Mutations in a nanobody designed against a cysteine-rich CPCC domain-containing protein

The target is a cysteine-rich CPCC domain-containing protein, with the sequence: MTTGASPCIVCRNLTVGVPGNHEICPVCGWQDDGGDYRDPDRYVGGPNHVTLREARQNYEEFGASERRRVDRVRPPLPEEVAPPQEQARAPVPAPEPSWLEFIDNPEIIRAVYGEQAVPELDGVTVREICWHWEGPSVLIRFDLPAYPDAPPQEWRESRFDTAQVELRLLGAAAALEAGQDCTPVGSIVLGKGSAAPVHVTLDAPRFRARVNARSAVVRAVTGYLRNEPHEE

The starting nanobody has the sequence: EVQLVESGGGLVQPGGSLRLSCTTSTSFSNIFYNGWYRQAPGKQRELVASIFDGGSTNYADSMKGRFTISRDNARNTVFLEMNNLTTEDTAVYYCNAIVYRSVTQLEDYWGQGTQVTVSS

Predicted starting complex, target first:
Amino acid sequence: MTTGASPCIVCRNLTVGVPGNHEICPVCGWQDDGGDYRDPDRYVGGPNHVTLREARQNYEEFGASERRRVDRVRPPLPEEVAPPQEQARAPVPAPEPSWLEFIDNPEIIRAVYGEQAVPELDGVTVREICWHWEGPSVLIRFDLPAYPDAPPQEWRESRFDTAQVELRLLGAAAALEAGQDCTPVGSIVLGKGSAAPVHVTLDAPRFRARVNARSAVVRAVTGYLRNEPHEE
Amino acid sequence: EVQLVESGGGLVQPGGSLRLSCTTSTSFSNIFYNGWYRQAPGKQRELVASIFDGGSTNYADSMKGRFTISRDNARNTVFLEMNNLTTEDTAVYYCNAIVYRSVTQLEDYWGQGTQVTVSS
């Protein structure tokens, strides 16, 4: 029973139960990863190895989003075939952009958090902000508010409870203000800047940073034990 | 250990061309990013051009159309072709490589720099 399912953005059949939840369409093989597909010619990355336009063309040509998926798909069930009116409607709207769209190596985050669970940057604990004259570049080192649900094996074996990111902003210009009694817990927002391709804001009580950069790169994602067990 | 060696600098007249090379001591298979930077006397080091492992490139606005970054993986070498040079391009040019140390960590390497002098 697939009543109430949403259209797949590739084949348009009603095969998506929870949009953006990395479900794989059983008809065409497209994985609905919650990525930004508003430009069908842009390669998004993630679990799909083709652009949206290529996937749609592939489905028309050989019945699957990618050739590697041909043996894993089936014809749509009658209840999965969308009514003509829904087939003619605009595609399912793209999800809101994540901050990962503004970094050049989002796979380093996805290697830790998986495709479905982009970590929020609201409530980060800032550990370090460094300006490096050689570049120039800015490094922001911070703890993520949420630990990954399925962390890498090494992290599980080490019983880590905290994930830390080093965000490096290349070709950077920055302003930093820190007041008396500032606290390190705040929000980081990445976006497109008016003066540079990337604009980053960090806001916390009595503390703010503004950075314009040519590129944003995650230098490291590390696990560690922040809440040391109490020993008697 | 990754070592970067720049070459191809020197003295050139305005309007001239140079090709800088940066050779690494290891394979480019784990290189995420190569960058060329420059620093003129009394000025801040600035990004000139960069190339990512997927082939995408970035250029500083003042270098667009004059400079080209490219990579030859067989030779473990990244190049900066510089055309229509002016005296404002006089600087020490540095090669940068950012490599994967693991699936979750990157590491930076810098060359020692090569002098480019543009004068009549």

All structures and binding effects described here are computational predictions, not measurements.

The first mutant, Y100R+T104I (numbered sequentially along the chain), appears inconsequential for predicted binding. The binder's Tyr100, in CDR3, hydrogen-bonds to target Glu107, which arginine only grazes. Binder Ile104 keeps the threonine's backbone hydrogen bond to target Val221 and adds contact with target Ile108. A bond between backbones needs no particular side chain, which may explain the tolerance at 104. The starting design remains the best so far.

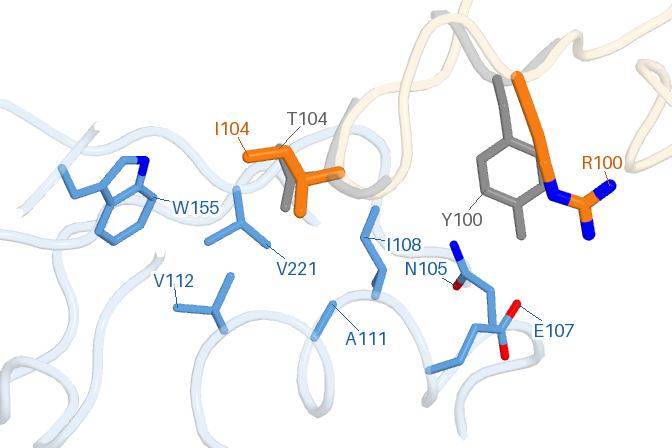
T104I and Y100R, with old side chains in gray, new ones in orange, and target residues including Glu107, Ile108 and Val221 in blue. Throughout, dashed lines are the polar contacts of just the one model drawn; the description keeps to bonds found in a majority of the models.

Introducing F32Y+Y33E+L106M gives a steep decline in predicted binding. Beforehand, the binder's CDR1 rests Phe32 against target Asp104, Asn105 and Val217, and Tyr33 against target Leu170, while its CDR3 Leu106 pairs with the backbone of target Arg219. The mutant cannot be placed reliably on the target. A hydroxyl or a charge may be costly beside the target's nonpolar side chains, but no single mutation can be blamed, and all are dropped.

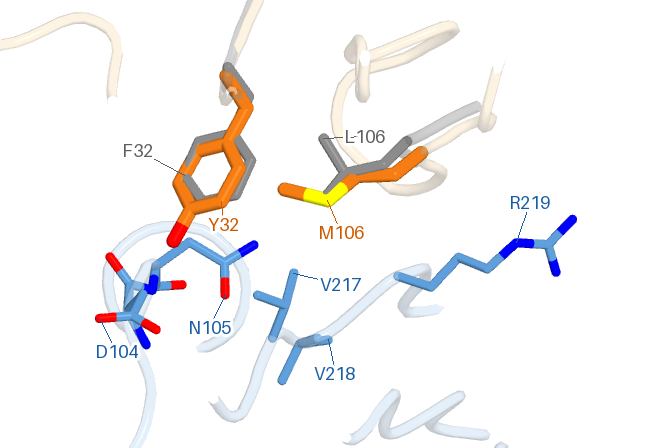
L106M and F32Y, laid onto the earlier design's pose, near target Asp104, Asn105, Val217 and Arg219.

With F52V+N58L introduced in CDR2, the computed affinity holds steady. The binder's smaller Val52 gives up most of the phenylalanine's contact with target Asp104, and its Gln105 loses contact with target Ala220. Binder Leu58, however, lies against target Arg214 and Ser215, where asparagine only brushed the serine. Gains and losses may cancel, and neither mutation is kept.

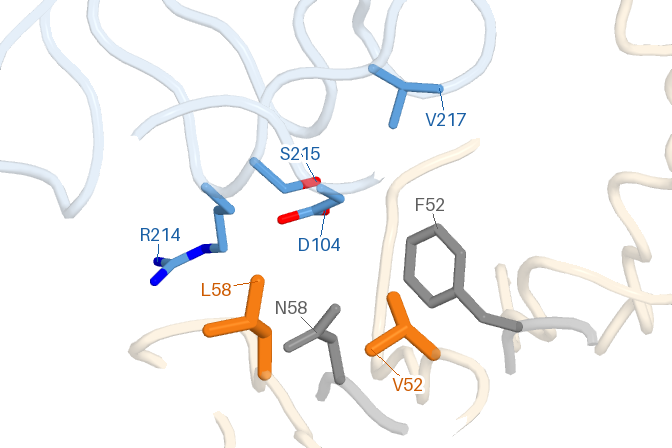
N58L and F52V beside target Asp104, Arg214, Ser215 and Val217.

Following V103F in CDR3, the modelled complex is about equally stable. The binder's Val103 scarcely reaches target Ile108 and Ala111, whereas phenylalanine meets target Asn21, Ala111 and Pro152. The contacts do not explain why this extra packing brings no benefit. Valine stays.

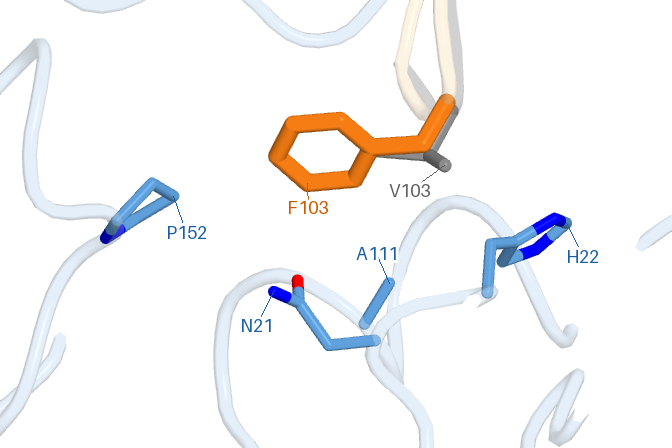
V103F, with the old binder laid onto the new pose, among target Asn21, His22, Ala111 and Pro152.

Once Y100K+L106W is introduced, the predicted interaction weakens sharply. The mutations replace the binder residues that bond to target Glu107 and Arg219, and no dependable arrangement of the complex emerges. Since another positive residue, arginine, is tolerated at binder position 100, the bulky tryptophan is the likelier cause, perhaps by crowding the backbone pairing. The pair is discarded.

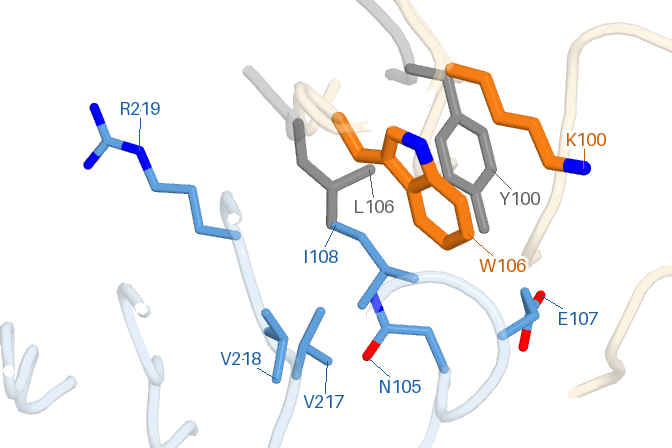
L106W and Y100K with target Glu107, Ile108, Val217 and Arg219.

What S56K+Q105R produces is tighter predicted binding. The binder's Ser56, in CDR2, has no lasting contact, but the longer, positive lysine forms a salt bridge with target Asp104. In CDR3, Arg105 preserves the glutamine's contact with target Ala220 and adds a hydrogen bond to target Thr222. Either new interaction could account for the gain, and this mutant becomes the best design so far.

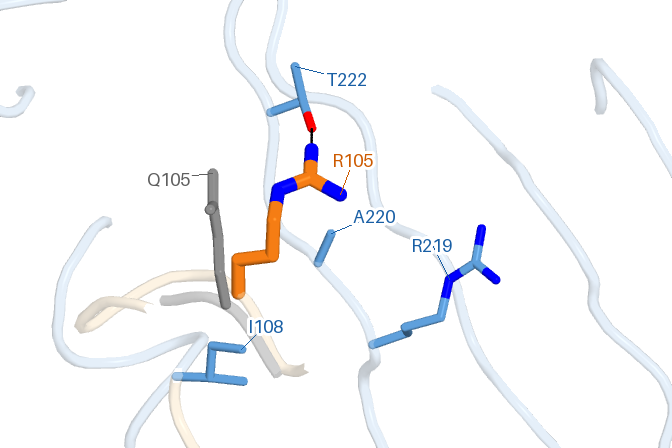
Q105R, with the old binder laid onto the new pose, beside target Arg219, Ala220 and Thr222.

Added to that design, N58K appears neutral for predicted binding. The binder's Asn58 only skims target Arg214 and Ser215. Lysine hydrogen-bonds to both, reaching the arginine at its backbone, and forms a salt bridge with target Asp104. Binder Lys56 already engages that aspartate, so a second positive charge may add little. The mutation is not carried forward.

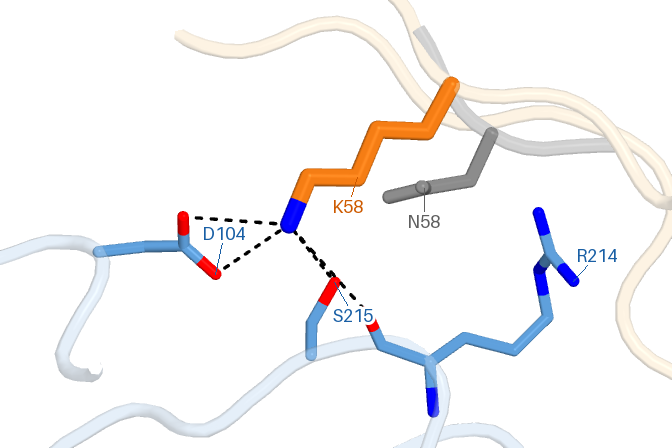
N58K with target Asp104, Arg214 and Ser215.

Introducing F32Y+D108Y leads to a large drop in computed binding. The binder's Asp108, in CDR3, forms a salt bridge with target Arg168 that an uncharged tyrosine cannot reproduce, and its position 32 again gains a hydroxyl near target Asp104, Asn105 and Val217. Either change could be harmful, but the mutant's placement is too uncertain to assign contacts. Both are dropped.

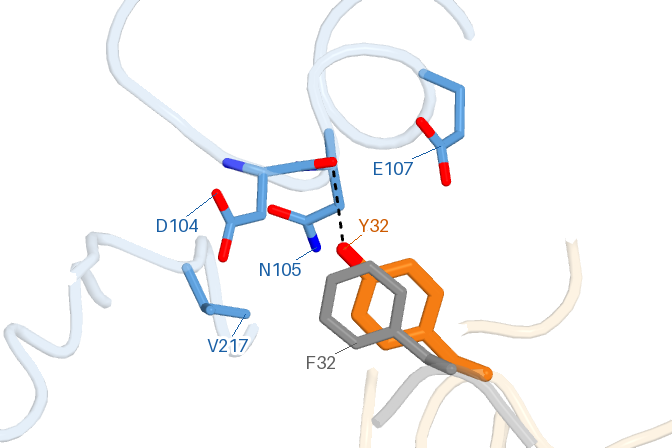
F32Y with target Asp104, Asn105, Glu107 and Val217.

With F32Y+D53Y introduced, the predicted affinity falls far. Binder Tyr32 retains contact with target Asn105 but loses Asp104 and Val217, while CDR2 position 53 has no persistent contact before or after. The binder also shifts, bringing its Arg105 near the like-charged target Arg219. The mutant is set aside. All three mutants containing F32Y fare much worse, which suggests that the hydroxyl fits poorly, although it is not tested alone.

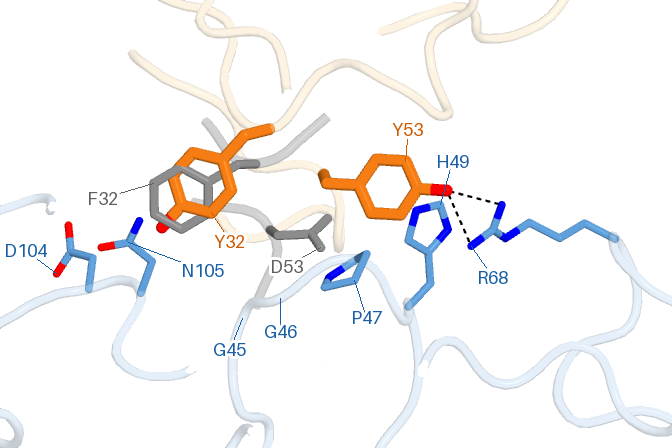
F32Y and D53Y with target residues including His49, Arg68, Asp104 and Asn105.

Following D53S+Y100N, the complex is predicted to be about as stable as with the best design so far. Binder position 53 still has no regular partner, and Asn100 forfeits the tyrosine's hydrogen bond to target Glu107. Elsewhere, binder Arg45 gains a salt bridge with target Glu134, and binder Leu106 meets target Val217. The lost bond thus seems dispensable or readily offset. Neither mutation is retained.

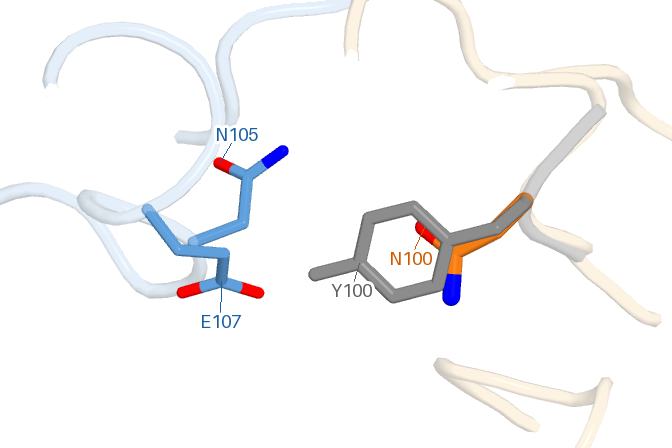
Y100N near target Asn105 and Glu107.

Once D108F is introduced, the modelled interaction weakens. The binder trades its salt bridge with target Arg168 for ring contacts with target Leu170, Val217 and Arg219. It also moves, again placing its Arg105 close to target Arg219. Nonpolar packing apparently cannot replace this charge pair, which may help to position CDR3, so the aspartate stays.

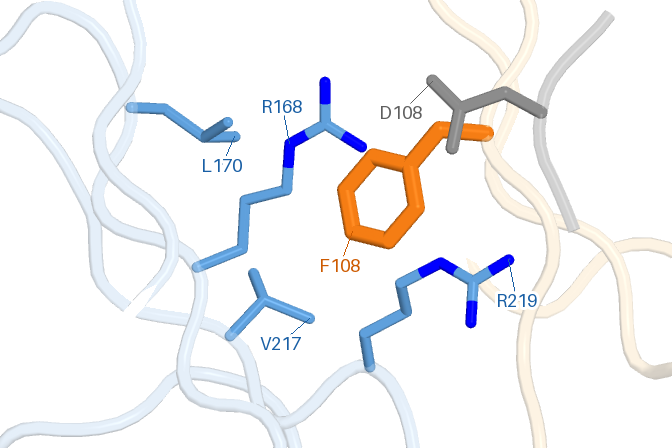
D108F among target Arg168, Leu170, Val217 and Arg219.

What F52N produces is weaker predicted binding. The binder's Phe52 lies against target Asp104 and Ser215, whereas asparagine makes only glancing contact with the aspartate. New bonds from binder Arg45 to target Glu134 and Gly135 do not make up the difference. Valine is tolerated at 52 alongside N58L, so either nonpolar character matters more than size or that leucine compensates. Phenylalanine is retained.

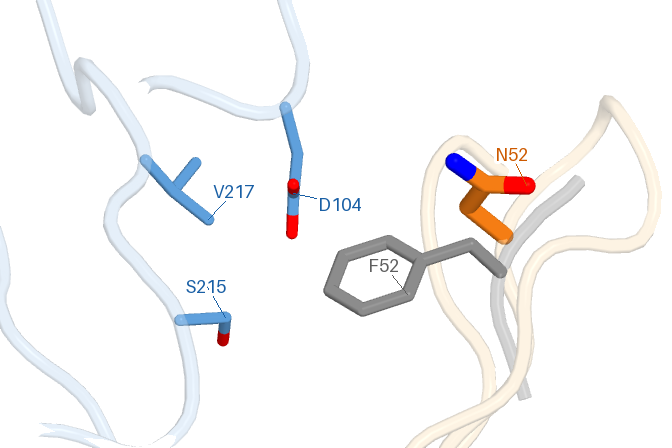
F52N beside target Asp104, Ser215 and Val217.

F32L appears beneficial to predicted binding. In CDR1, leucine keeps the contacts with target Asn105 and Val217 and gives up the one with target Asp104. Binder Ile98 now meets target Leu170 and binder Leu106 meets target Val217, although binder Leu47 loses a backbone hydrogen bond to target Gly135. A smaller but still hydrophobic side chain may let neighboring residues settle against the target's strands. This mutant becomes the best design so far.

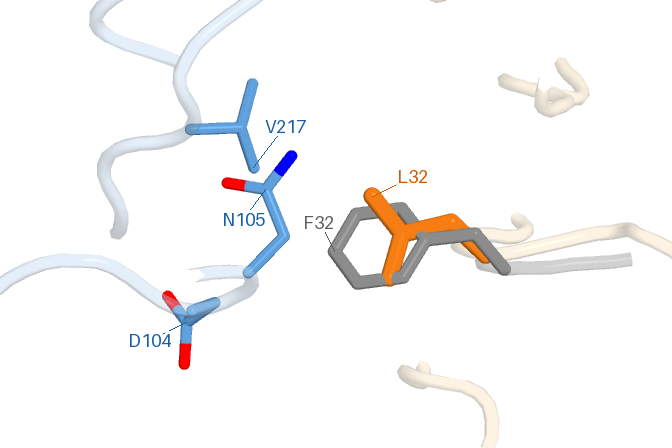
F32L with target Asp104, Asn105 and Val217.

Introducing L32T+K56R brings a decline in computed binding. Binder Arg56 maintains the salt bridge with target Asp104, but binder Thr32 loses target Val217 and only grazes target Asn105 and Glu107. The recently gained contacts of binder Ile98 and Leu106 disappear, and binder Asp53 approaches target Glu107, another negative charge. The short, polar threonine is the more plausible cause, though it is not isolated. Both mutations are rejected.

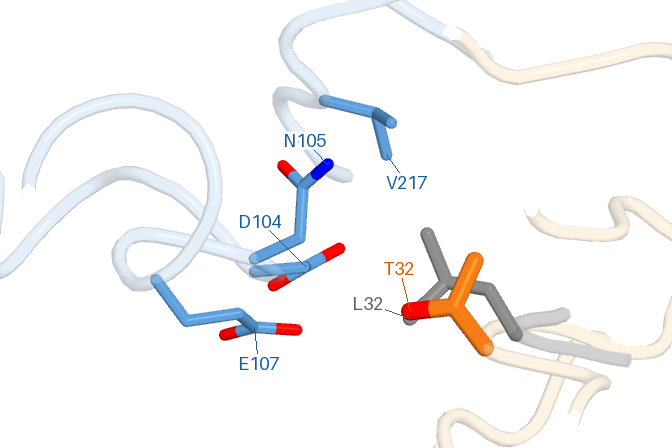
L32T near target Asp104, Asn105, Glu107 and Val217.

With N34V+I98A+R101Y introduced, the predicted affinity rises. Binder positions 34, in CDR1, and 101, in CDR3, make no sustained target contact before or after. Binder Ala98 gives up the isoleucine's contact with target Leu170 and just reaches target Arg168. Meanwhile, binder Tyr33 gains a hydrogen bond to target Arg168 and contact with target Val217, and binder Arg45 pairs with the backbone of target Gly135. Binder Leu47 and Leu106 lose contact with target Arg214 and Val217, respectively. The benefit may be indirect, perhaps through more room for Tyr33, but no one mutation can be credited. All three are kept.

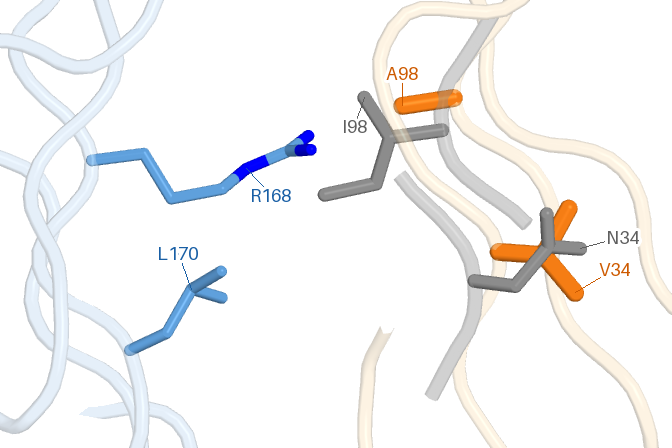
I98A and N34V with target Arg168 and Leu170.

The best design overall carries F32L+N34V+S56K+I98A+R101Y+Q105R. It is predicted to bind far better than the starting nanobody, through a confidently modelled interface, and has the sequence: EVQLVESGGGLVQPGGSLRLSCTTSTSFSNILYVGWYRQAPGKQRELVASIFDGGKTNYADSMKGRFTISRDNARNTVFLEMNNLTTEDTAVYYCNAAVYYSVTRLEDYWGQGTQVTVSS

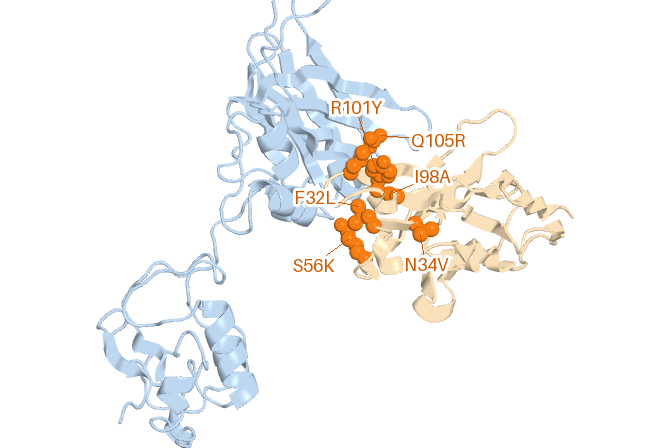
The whole final complex, with the target in pale blue, the binder in pale orange and side chains that differ from the start as orange spheres.

Against this target, the predictions favor a binder that covers target Leu170 and Val217 with hydrophobic or aromatic side chains: leucine at binder position 32, tyrosine at 33 and phenylalanine at 52. Complementary charges accompany this patch, with binder Asp108, Lys56 and Asp61 facing target Arg168, Asp104 and Arg214, respectively. The binder's Thr104 and Leu106 pair with the backbone of target Val221 and Arg219, with arginine accommodated between them at 105, while its framework residues 37, 44, 45 and 47 hold the target loop from Trp133 to Gly135.

Binder positions 58, 100 and 103 accept some substitutions without predicted gain, so added contacts alone are not enough. The predictions argue most directly against exchanging the binder's Asp108 for an aromatic ring or its Phe52 for a small polar residue. On evidence from combined mutations only, they also disfavor tyrosine or threonine at 32, and suggest caution with a negative charge at 33 or a replacement for leucine at 106.